Interviewer: The target is a DUF1858 domain-containing protein from Bacillota: MDQIIIASNTSVYELVNKYPQILEIMVDLGFKDIVKPGILQTMGKVMTLEKGAKMKKIAWEEIVNKFEAKGFSIV

The starting antibody Fv, numbered sequentially along each chain, is: VH: EVQLVESGAEVKKPGSSVKVSCMASGGNFSKYTFSWVRQAPGQGLEWMGGILPRYGAENYAQKFQGRVTITADASTSTVYMELSSLRSEDTAVYYCAREAWTGGGGYIGGAMDVWGQGTTVTVSS VL: QSALTQPASLSGSPGQSITISCSGSSSDIGDDNYVSWYQQHPGKAPKLIIYDVSKRPSGVSDRLSGSKSGTTASLTISGLQAEDEADYYCSSLTKLGYYVFGGGTKLTVL

This is the structural model for those sequences.
Amino acid sequence: MDQIIIASNTSVYELVNKYPQILEIMVDLGFKDIVKPGILQTMGKVMTLEKGAKMKKIAWEEIVNKFEAKGFSIV
Amino acid sequence: EVQLVESGAEVKKPGSSVKVSCMASGGNFSKYTFSWVRQAPGQGLEWMGGILPRYGAENYAQKFQGRVTITADASTSTVYMELSSLRSEDTAVYYCAREAWTGGGGYIGGAMDVWGQGTTVTVSS
Amino acid sequence: QSALTQPASLSGSPGQSITISCSGSSSDIGDDNYVSWYQQHPGKAPKLIIYDVSKRPSGVSDRLSGSKSGTTASLTISGLQAEDEADYYCSSLTKLGYYVFGGGTKLTVL
Repeated sequence: MDQIIIASNTSVYELVNKYPQILEIMVDLGFKDIVKPGILQTMGKVMTLEKGAKMKKIAWEEIVNKFEAKGFSIV
Repeated sequence: EVQLVESGAEVKKPGSSVKVSCMASGGNFSKYTFSWVRQAPGQGLEWMGGILPRYGAENYAQKFQGRVTITADASTSTVYMELSSLRSEDTAVYYCAREAWTGGGGYIGGAMDVWGQGTTVTVSS
Repeated sequence: QSALTQPASLSGSPGQSITISCSGSSSDIGDDNYVSWYQQHPGKAPKLIIYDVSKRPSGVSDRLSGSKSGTTASLTISGLQAEDEADYYCSSLTKLGYYVFGGGTKLTVL
């Protein structure tokens, strides 16, 4: 059981740069704008999972559960 | 390594549309962002838009919003750009170009590292 | 937004250094923007020579260097050679996720 620890206030850009599989998790959760050309390198630098959850009105537990299922522990 | 080969030159009438293709060889087509950049005779480079084929996700320059459509076919590793309602000022060389990154450590982005040879589109009455 | 501003032409002699400027608004070419430079010889596609402000792709001579201060990026070519005679374009990924290009600089080596 090898959970990778990530912080909830890390930028989406940093998360995806370090762990590319996070991009797929975010798309599956409904964060589809992040994959438009140019967006990850710009707006993704100021976006966090916390901010995205609030904007999309996705329950934080849903995000945590999805990430844990993929081997990520959010702290 | 990666090569981008574009379709042949086109001569079009005003008001028509043109669809240029760009076939990528070598590797993970779906993981890279592809852009279209045009250059009118004696003029500079102008970004039109791009696509990330894995997700079919597109972005367009405001100037071309509504006239340009960029699509991709992963089965043929080909990106397309269609420009509608052509005018004489659309006469240009149309380049496809690839960004090196869509995610991963050592991120490289914000630049086009592989370019096609260019497709000349001439719009004349 | 306007294209990035470059001088239309510059010239230099073999062996000299030359610097090409590229200026824009803070939204187009500010502190956090990616900046790239392209070299284009007549009849050829552009070639990436600088990315992320100052980084060189593999195979690009260390005679070429890039920098940025405020809203102005610079490309410096040292030890000018005849093959450096070309058009040079800067480009930036703007804060809105769009690319913009400079108007281009024709560099002549005399």

All structures and binding effects here are model predictions, and experiments might show something different.

What happens with heavy-chain Y55->W and G109->Q plus light-chain L96->F?

Designer: Predicted affinity increases, and this variant becomes the current lead. In CDR-H2, tryptophan gives up the tyrosine's hydrogen bond to target E24 but still covers L23, E24, V27 and V35, a mostly hydrophobic patch that may suit a broader ring. In CDR-H3, the glycine only grazes target Q41, whereas glutamine hydrogen-bonds to target Y13. The CDR-L3 phenylalanine stays peripheral, near target I39 and M43. The gain cannot be assigned to any one mutation.

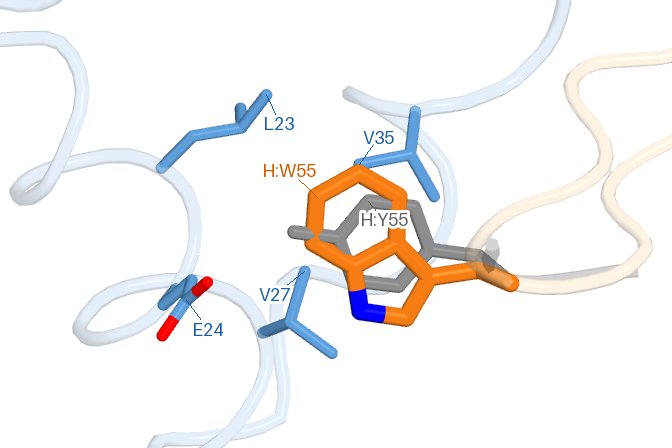
Heavy-chain Y55->W beside target L23, E24, V27 and V35, with the old side chain gray, the new one orange and target residues blue. Each close-up shows one of several predicted models, with close polar atoms joined by dashes; the description keeps to bonds found in a majority of the models.

Interviewer: What about heavy-chain W55->I with light-chain L93->H?

Designer: The pair is predicted to impair binding severely, and the lead stands. No reliable complex emerges, so only the old contacts offer clues. Isoleucine may be too small for the tryptophan's patch, and polar histidine may fit poorly where the CDR-L3 leucine rests against target G38, Q41 and T42.

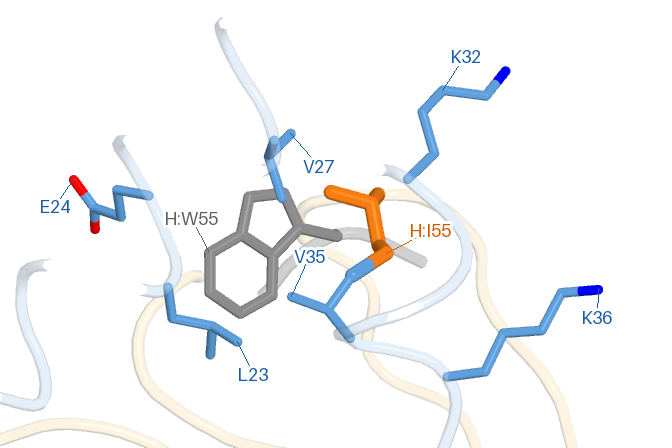
Heavy-chain W55->I with target L23, E24, V27, K32, V35 and K36.

Interviewer: And heavy-chain G103->L and G104->L, in CDR-H3?

Designer: This variant scores above the current lead and replaces it. The glycines only skim the target around P20. Heavy-chain L103 now reaches the hydrophobic target L23, and heavy-chain Q109 settles against target Y13, while heavy-chain L104 finds no lasting partner. Added packing or a less flexible loop could explain the gain.

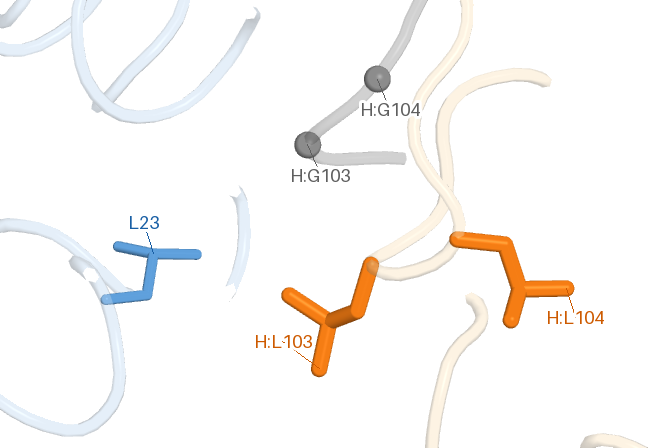
Heavy-chain G103->L and G104->L near target L23, with the old binder overlaid on the new pose.

Interviewer: What does heavy-chain R54->V do alone?

Designer: Predicted affinity decreases sharply, so arginine stays. This CDR-H2 residue forms a salt bridge with E24 on a target helix. Valine has neither the charge nor the reach for that, which may be why the variant cannot be placed on the target with confidence.

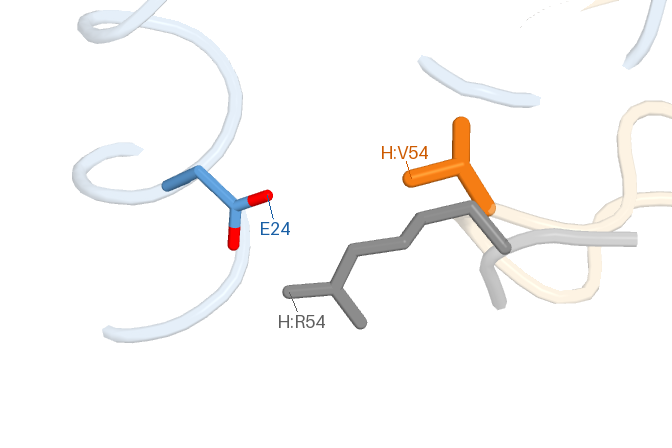
Heavy-chain R54->V near target E24, with the variant overlaid on the earlier pose.

Interviewer: How does heavy-chain L103->V fare alongside light-chain D32->Q and G97->T?

Designer: It scores below the current lead and is dropped. Valine keeps the contact with target L23, and the CDR-L1 glutamine, like the aspartate, only brushes target K45. In CDR-L3, threonine presses on target G38 and I39, which the glycine hardly meets. These contacts don't explain the decline.

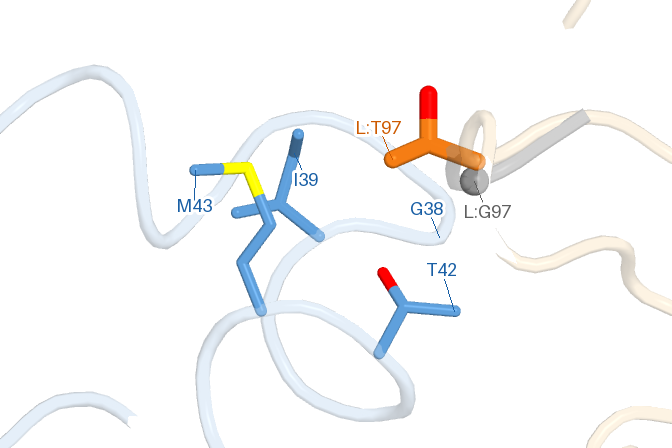
Light-chain G97->T with target G38, I39, T42 and M43.

Interviewer: What about light-chain Y34->F, in CDR-L1?

Designer: That mutation is predicted to improve binding, and it is carried forward. Removing the hydroxyl costs hydrogen bonds to target Y13 and K45, but the ring now lies against Y13 as well as Q41 and K45. Nearby, heavy-chain Q109 lets go of target Y13, while heavy-chain I108 gains a backbone hydrogen bond to it and packs against it and target V16. The plain ring may let both chains fit more snugly around this target tyrosine.

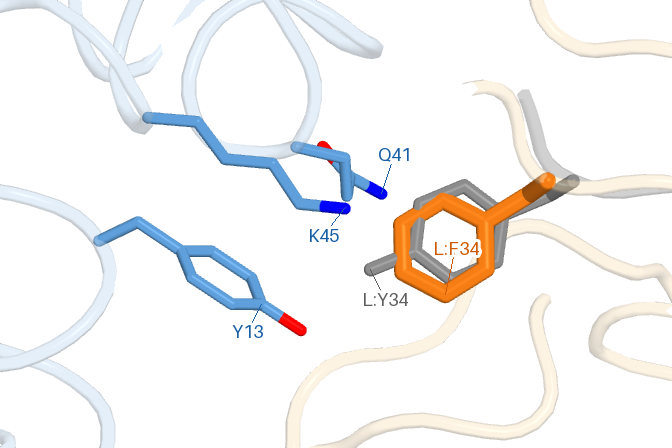
Light-chain Y34->F with target Y13, Q41 and K45.

Interviewer: Suppose heavy-chain R54->W is paired with light-chain L93->K?

Designer: That is predicted to be highly damaging, so neither is kept. The binding mode is uncertain, but tryptophan cannot form the salt bridge to target E24, and lysine brings a charge to where leucine fits against target G38, Q41 and T42. Either change could be responsible.

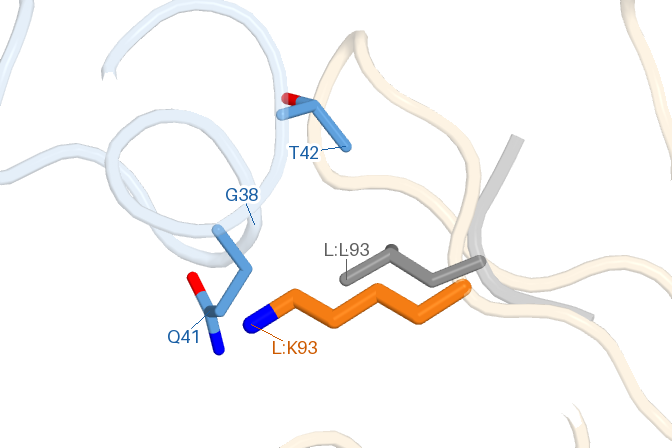
Light-chain L93->K near target G38, Q41 and T42, with the variant overlaid on the earlier pose.

Interviewer: And heavy-chain E58->W, in CDR-H2?

Designer: It scores far below the current lead. The glutamate lies at the fringe of target K36 and P37, and tryptophan finds no stable contact. The antibody shifts, and heavy-chain Y107, I108 and Q109 lose contacts with target N17, V16 and Q41, respectively. Bulk at this edge seems to unsettle CDR-H3 indirectly.

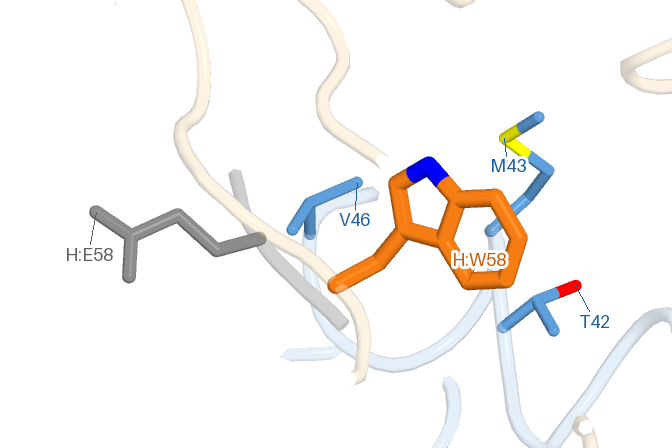
Heavy-chain E58->W with target T42, M43 and V46, the old binder overlaid on the new pose.

Interviewer: What comes of heavy-chain T33->I and G50->Y?

Designer: Together they are expected to reduce affinity greatly, and the lead is unchanged. The CDR-H1 isoleucine meets target P37 as threonine does, and the CDR-H2 tyrosine now leans on that proline too. But the antibody moves: heavy-chain A57 leaves target V35 and K36, and heavy-chain N59 loses its hydrogen bond to the target P37 backbone. The space around the proline is probably overfilled.

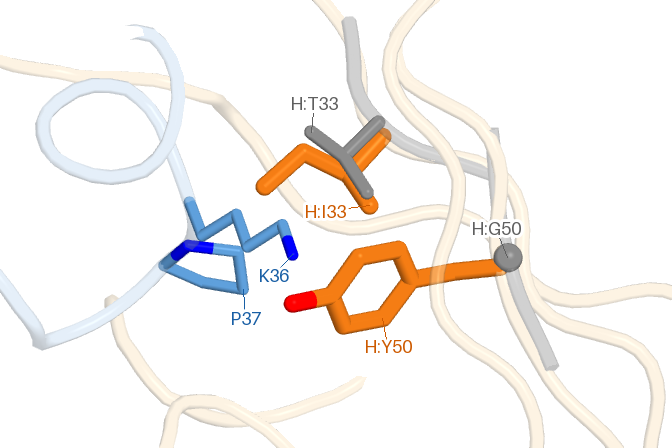
Heavy-chain T33->I and G50->Y near target K36 and P37, the old binder overlaid on the new pose.

Interviewer: How about heavy-chain E58->L and G106->P with light-chain G97->P?

Designer: Predicted affinity decreases steeply, and all are discarded. Both heavy-chain positions remain marginal to the interface. The light-chain proline adds packing against target G38, I39 and T42, but heavy-chain W55 loses target L23. That hardly accounts for so large a drop, though replacing flexible glycines with prolines may strain CDR-H3 or CDR-L3.

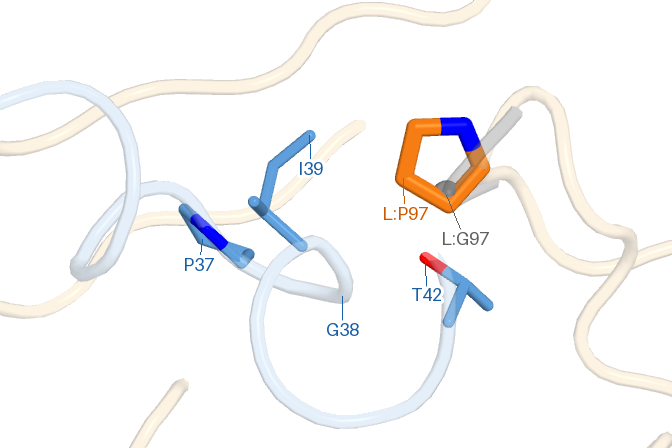
Light-chain G97->P with target P37, G38, I39 and T42.

Interviewer: And light-chain L93->P by itself?

Designer: It is predicted to impair binding, so leucine remains. Leucine spans target G38, Q41 and T42, while proline holds only T42. Target Q41 gains a hydrogen bond from light-chain Y99 but loses its bond to the heavy-chain Q109 backbone. Leucine's longer reach appears to suit this target loop.

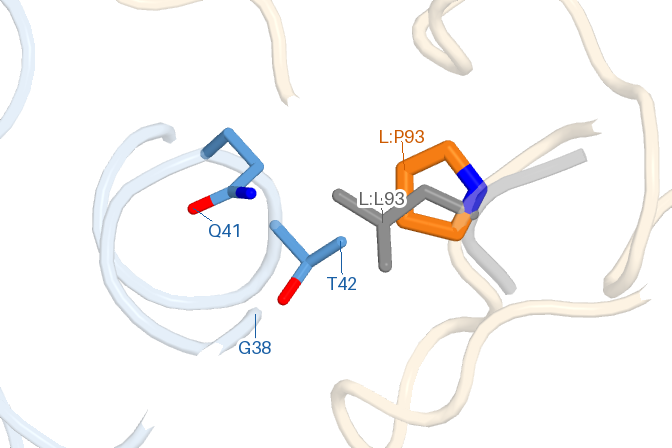
Light-chain L93->P with target G38, Q41 and T42.

Interviewer: What if heavy-chain W55->Y and light-chain F34->Y and F96->L restore those starting residues?

Designer: The variant scores below the current lead and is set aside. The tyrosines regain hydrogen bonds to target E24 and Y13, respectively, but no longer pack against them. Heavy-chain L103 picks up target L23, while heavy-chain E99, W101 and Y107 lose contacts with target Q41, L40 and N17. This fits a preference for ring packing over hydroxyl bonds, though the mutations aren't separated here.

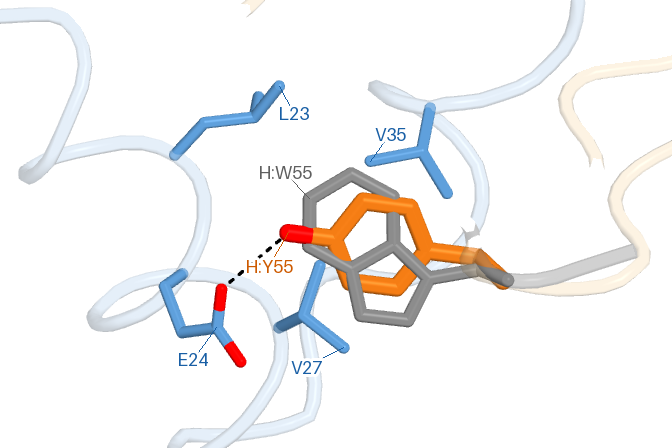
Heavy-chain W55->Y with target L23, E24, V27 and V35.

Interviewer: What about heavy-chain G50->F, A57->V and Y107->T?

Designer: The combination is predicted to be severely damaging, and the lead stays. There is no trustworthy structure to read. Larger CDR-H2 side chains may crowd target V35, K36 and P37. In CDR-H3, threonine is unlikely to replace a tyrosine that lies against target Y13 and N17 and hydrogen-bonds to E14.

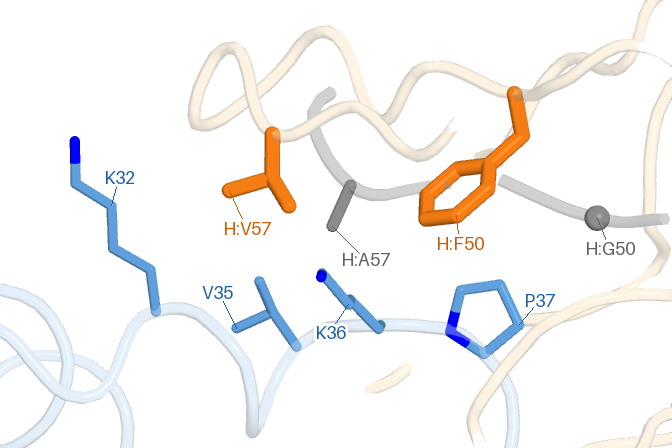
Heavy-chain A57->V and G50->F with target K32, V35, K36 and P37.

Interviewer: And heavy-chain R54->V, W55->Y and Y107->L?

Designer: These are expected to reduce affinity and aren't kept. Neither valine nor leucine holds a target contact, so the bonds to target E24 and E14 disappear, and the new tyrosine covers only target V27 and V35. Heavy-chain Q109 also takes over from I108 at target Y13. The drop is smaller than with heavy-chain R54->V alone in an earlier lead, so the cost of losing the salt bridge apparently depends on context.

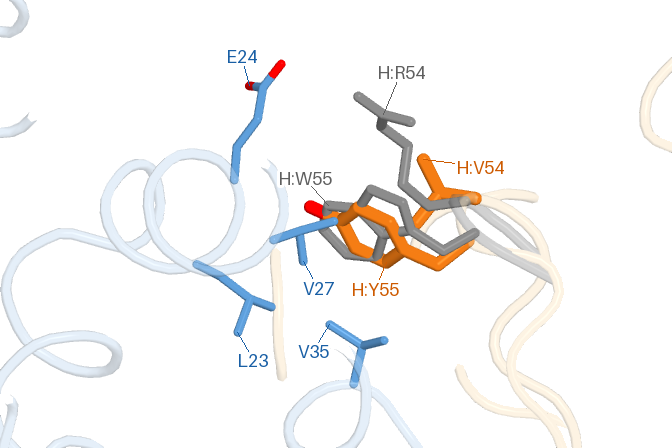
Heavy-chain W55->Y and R54->V with target L23, E24, V27 and V35.

Interviewer: How do heavy-chain G50->D, R54->I and A57->L fare?

Designer: They score far below the current lead, with no dependable placement on the target. Isoleucine cannot pair with the charge of target E24, aspartate would put a charge beside target P37, and leucine may be too big for alanine's spot against target V35 and K36. Any of these could contribute.

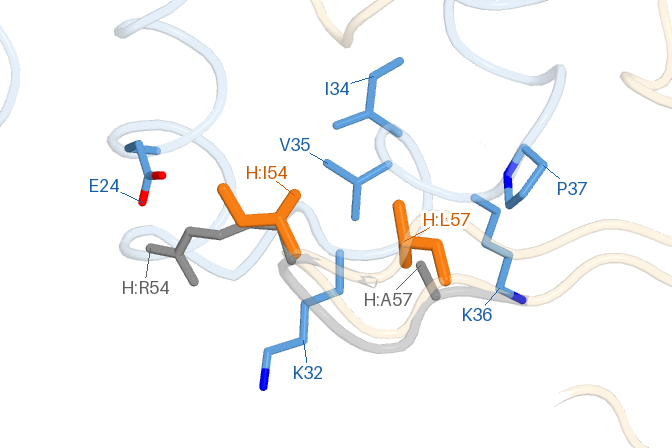
Heavy-chain A57->L and R54->I near target E24, V35, K36 and P37, with the variant overlaid on the earlier pose.

Interviewer: What does light-chain F34->L do?

Designer: Predicted affinity decreases, so phenylalanine stays. Leucine keeps target Q41 but misses Y13 and K45. Heavy-chain I108 also loses target V16, and heavy-chain Q109 its backbone bond to target Q41. Hydrophobicity alone seems insufficient here without the ring's size and flat shape.

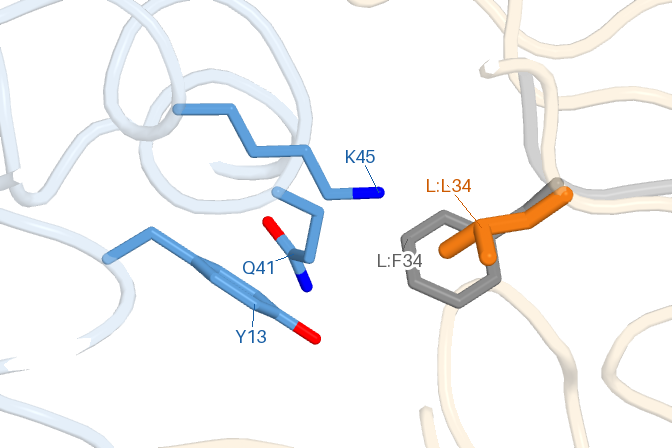
Light-chain F34->L with target Y13, Q41 and K45.

Interviewer: Which design is best overall?

Designer: The current lead, which scores far above the start and has a confidently predicted interface. It carries heavy-chain Y55->W, G103->L, G104->L and G109->Q, with light-chain Y34->F and L96->F.

Its sequence is: VH: EVQLVESGAEVKKPGSSVKVSCMASGGNFSKYTFSWVRQAPGQGLEWMGGILPRWGAENYAQKFQGRVTITADASTSTVYMELSSLRSEDTAVYYCAREAWTLLGGYIQGAMDVWGQGTTVTVSS VL: QSALTQPASLSGSPGQSITISCSGSSSDIGDDNFVSWYQQHPGKAPKLIIYDVSKRPSGVSDRLSGSKSGTTASLTISGLQAEDEADYYCSSLTKFGYYVFGGGTKLTVL

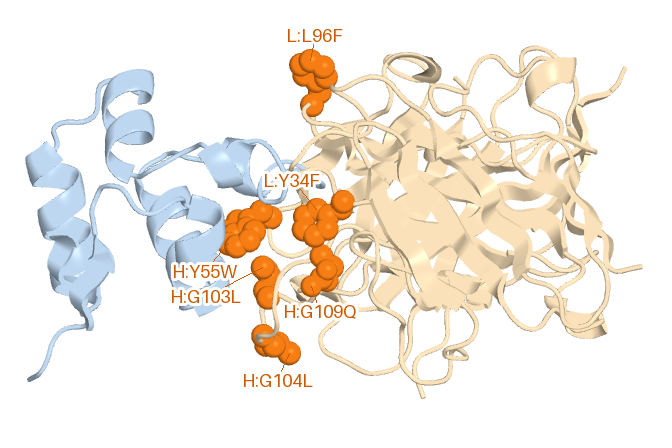
The final complex, target pale blue and binder pale orange, with side chains that differ from the start as orange spheres.

Interviewer: So what does this target want from a binder?

Designer: In CDR-H2, the predictions favor a long, positive side chain, heavy-chain R54, opposite target E24, and a broad aromatic, heavy-chain W55, over target L23, V27 and V35. Around target V35 to P37, they favor keeping heavy-chain T33, G50 and A57 small, with heavy-chain N59 bonding to the target backbone.

Around target Y13 and Q41, phenylalanine is preferred to tyrosine or leucine at light-chain 34, alongside aromatic Y107 and aliphatic I108 of the heavy chain. Light-chain L93 supplies nonpolar reach across target G38, Q41 and T42. Leucines at heavy-chain 103 and 104 are favored as a pair, although neither is a firm contact in the final model.

The predictions argue against removing the arginine, adding bulk at heavy-chain 58 or putting proline at light-chain 93. On the weaker evidence of combined mutations, they also discourage crowding target P37, losing the ring at heavy-chain 107 and swapping loop glycines for proline.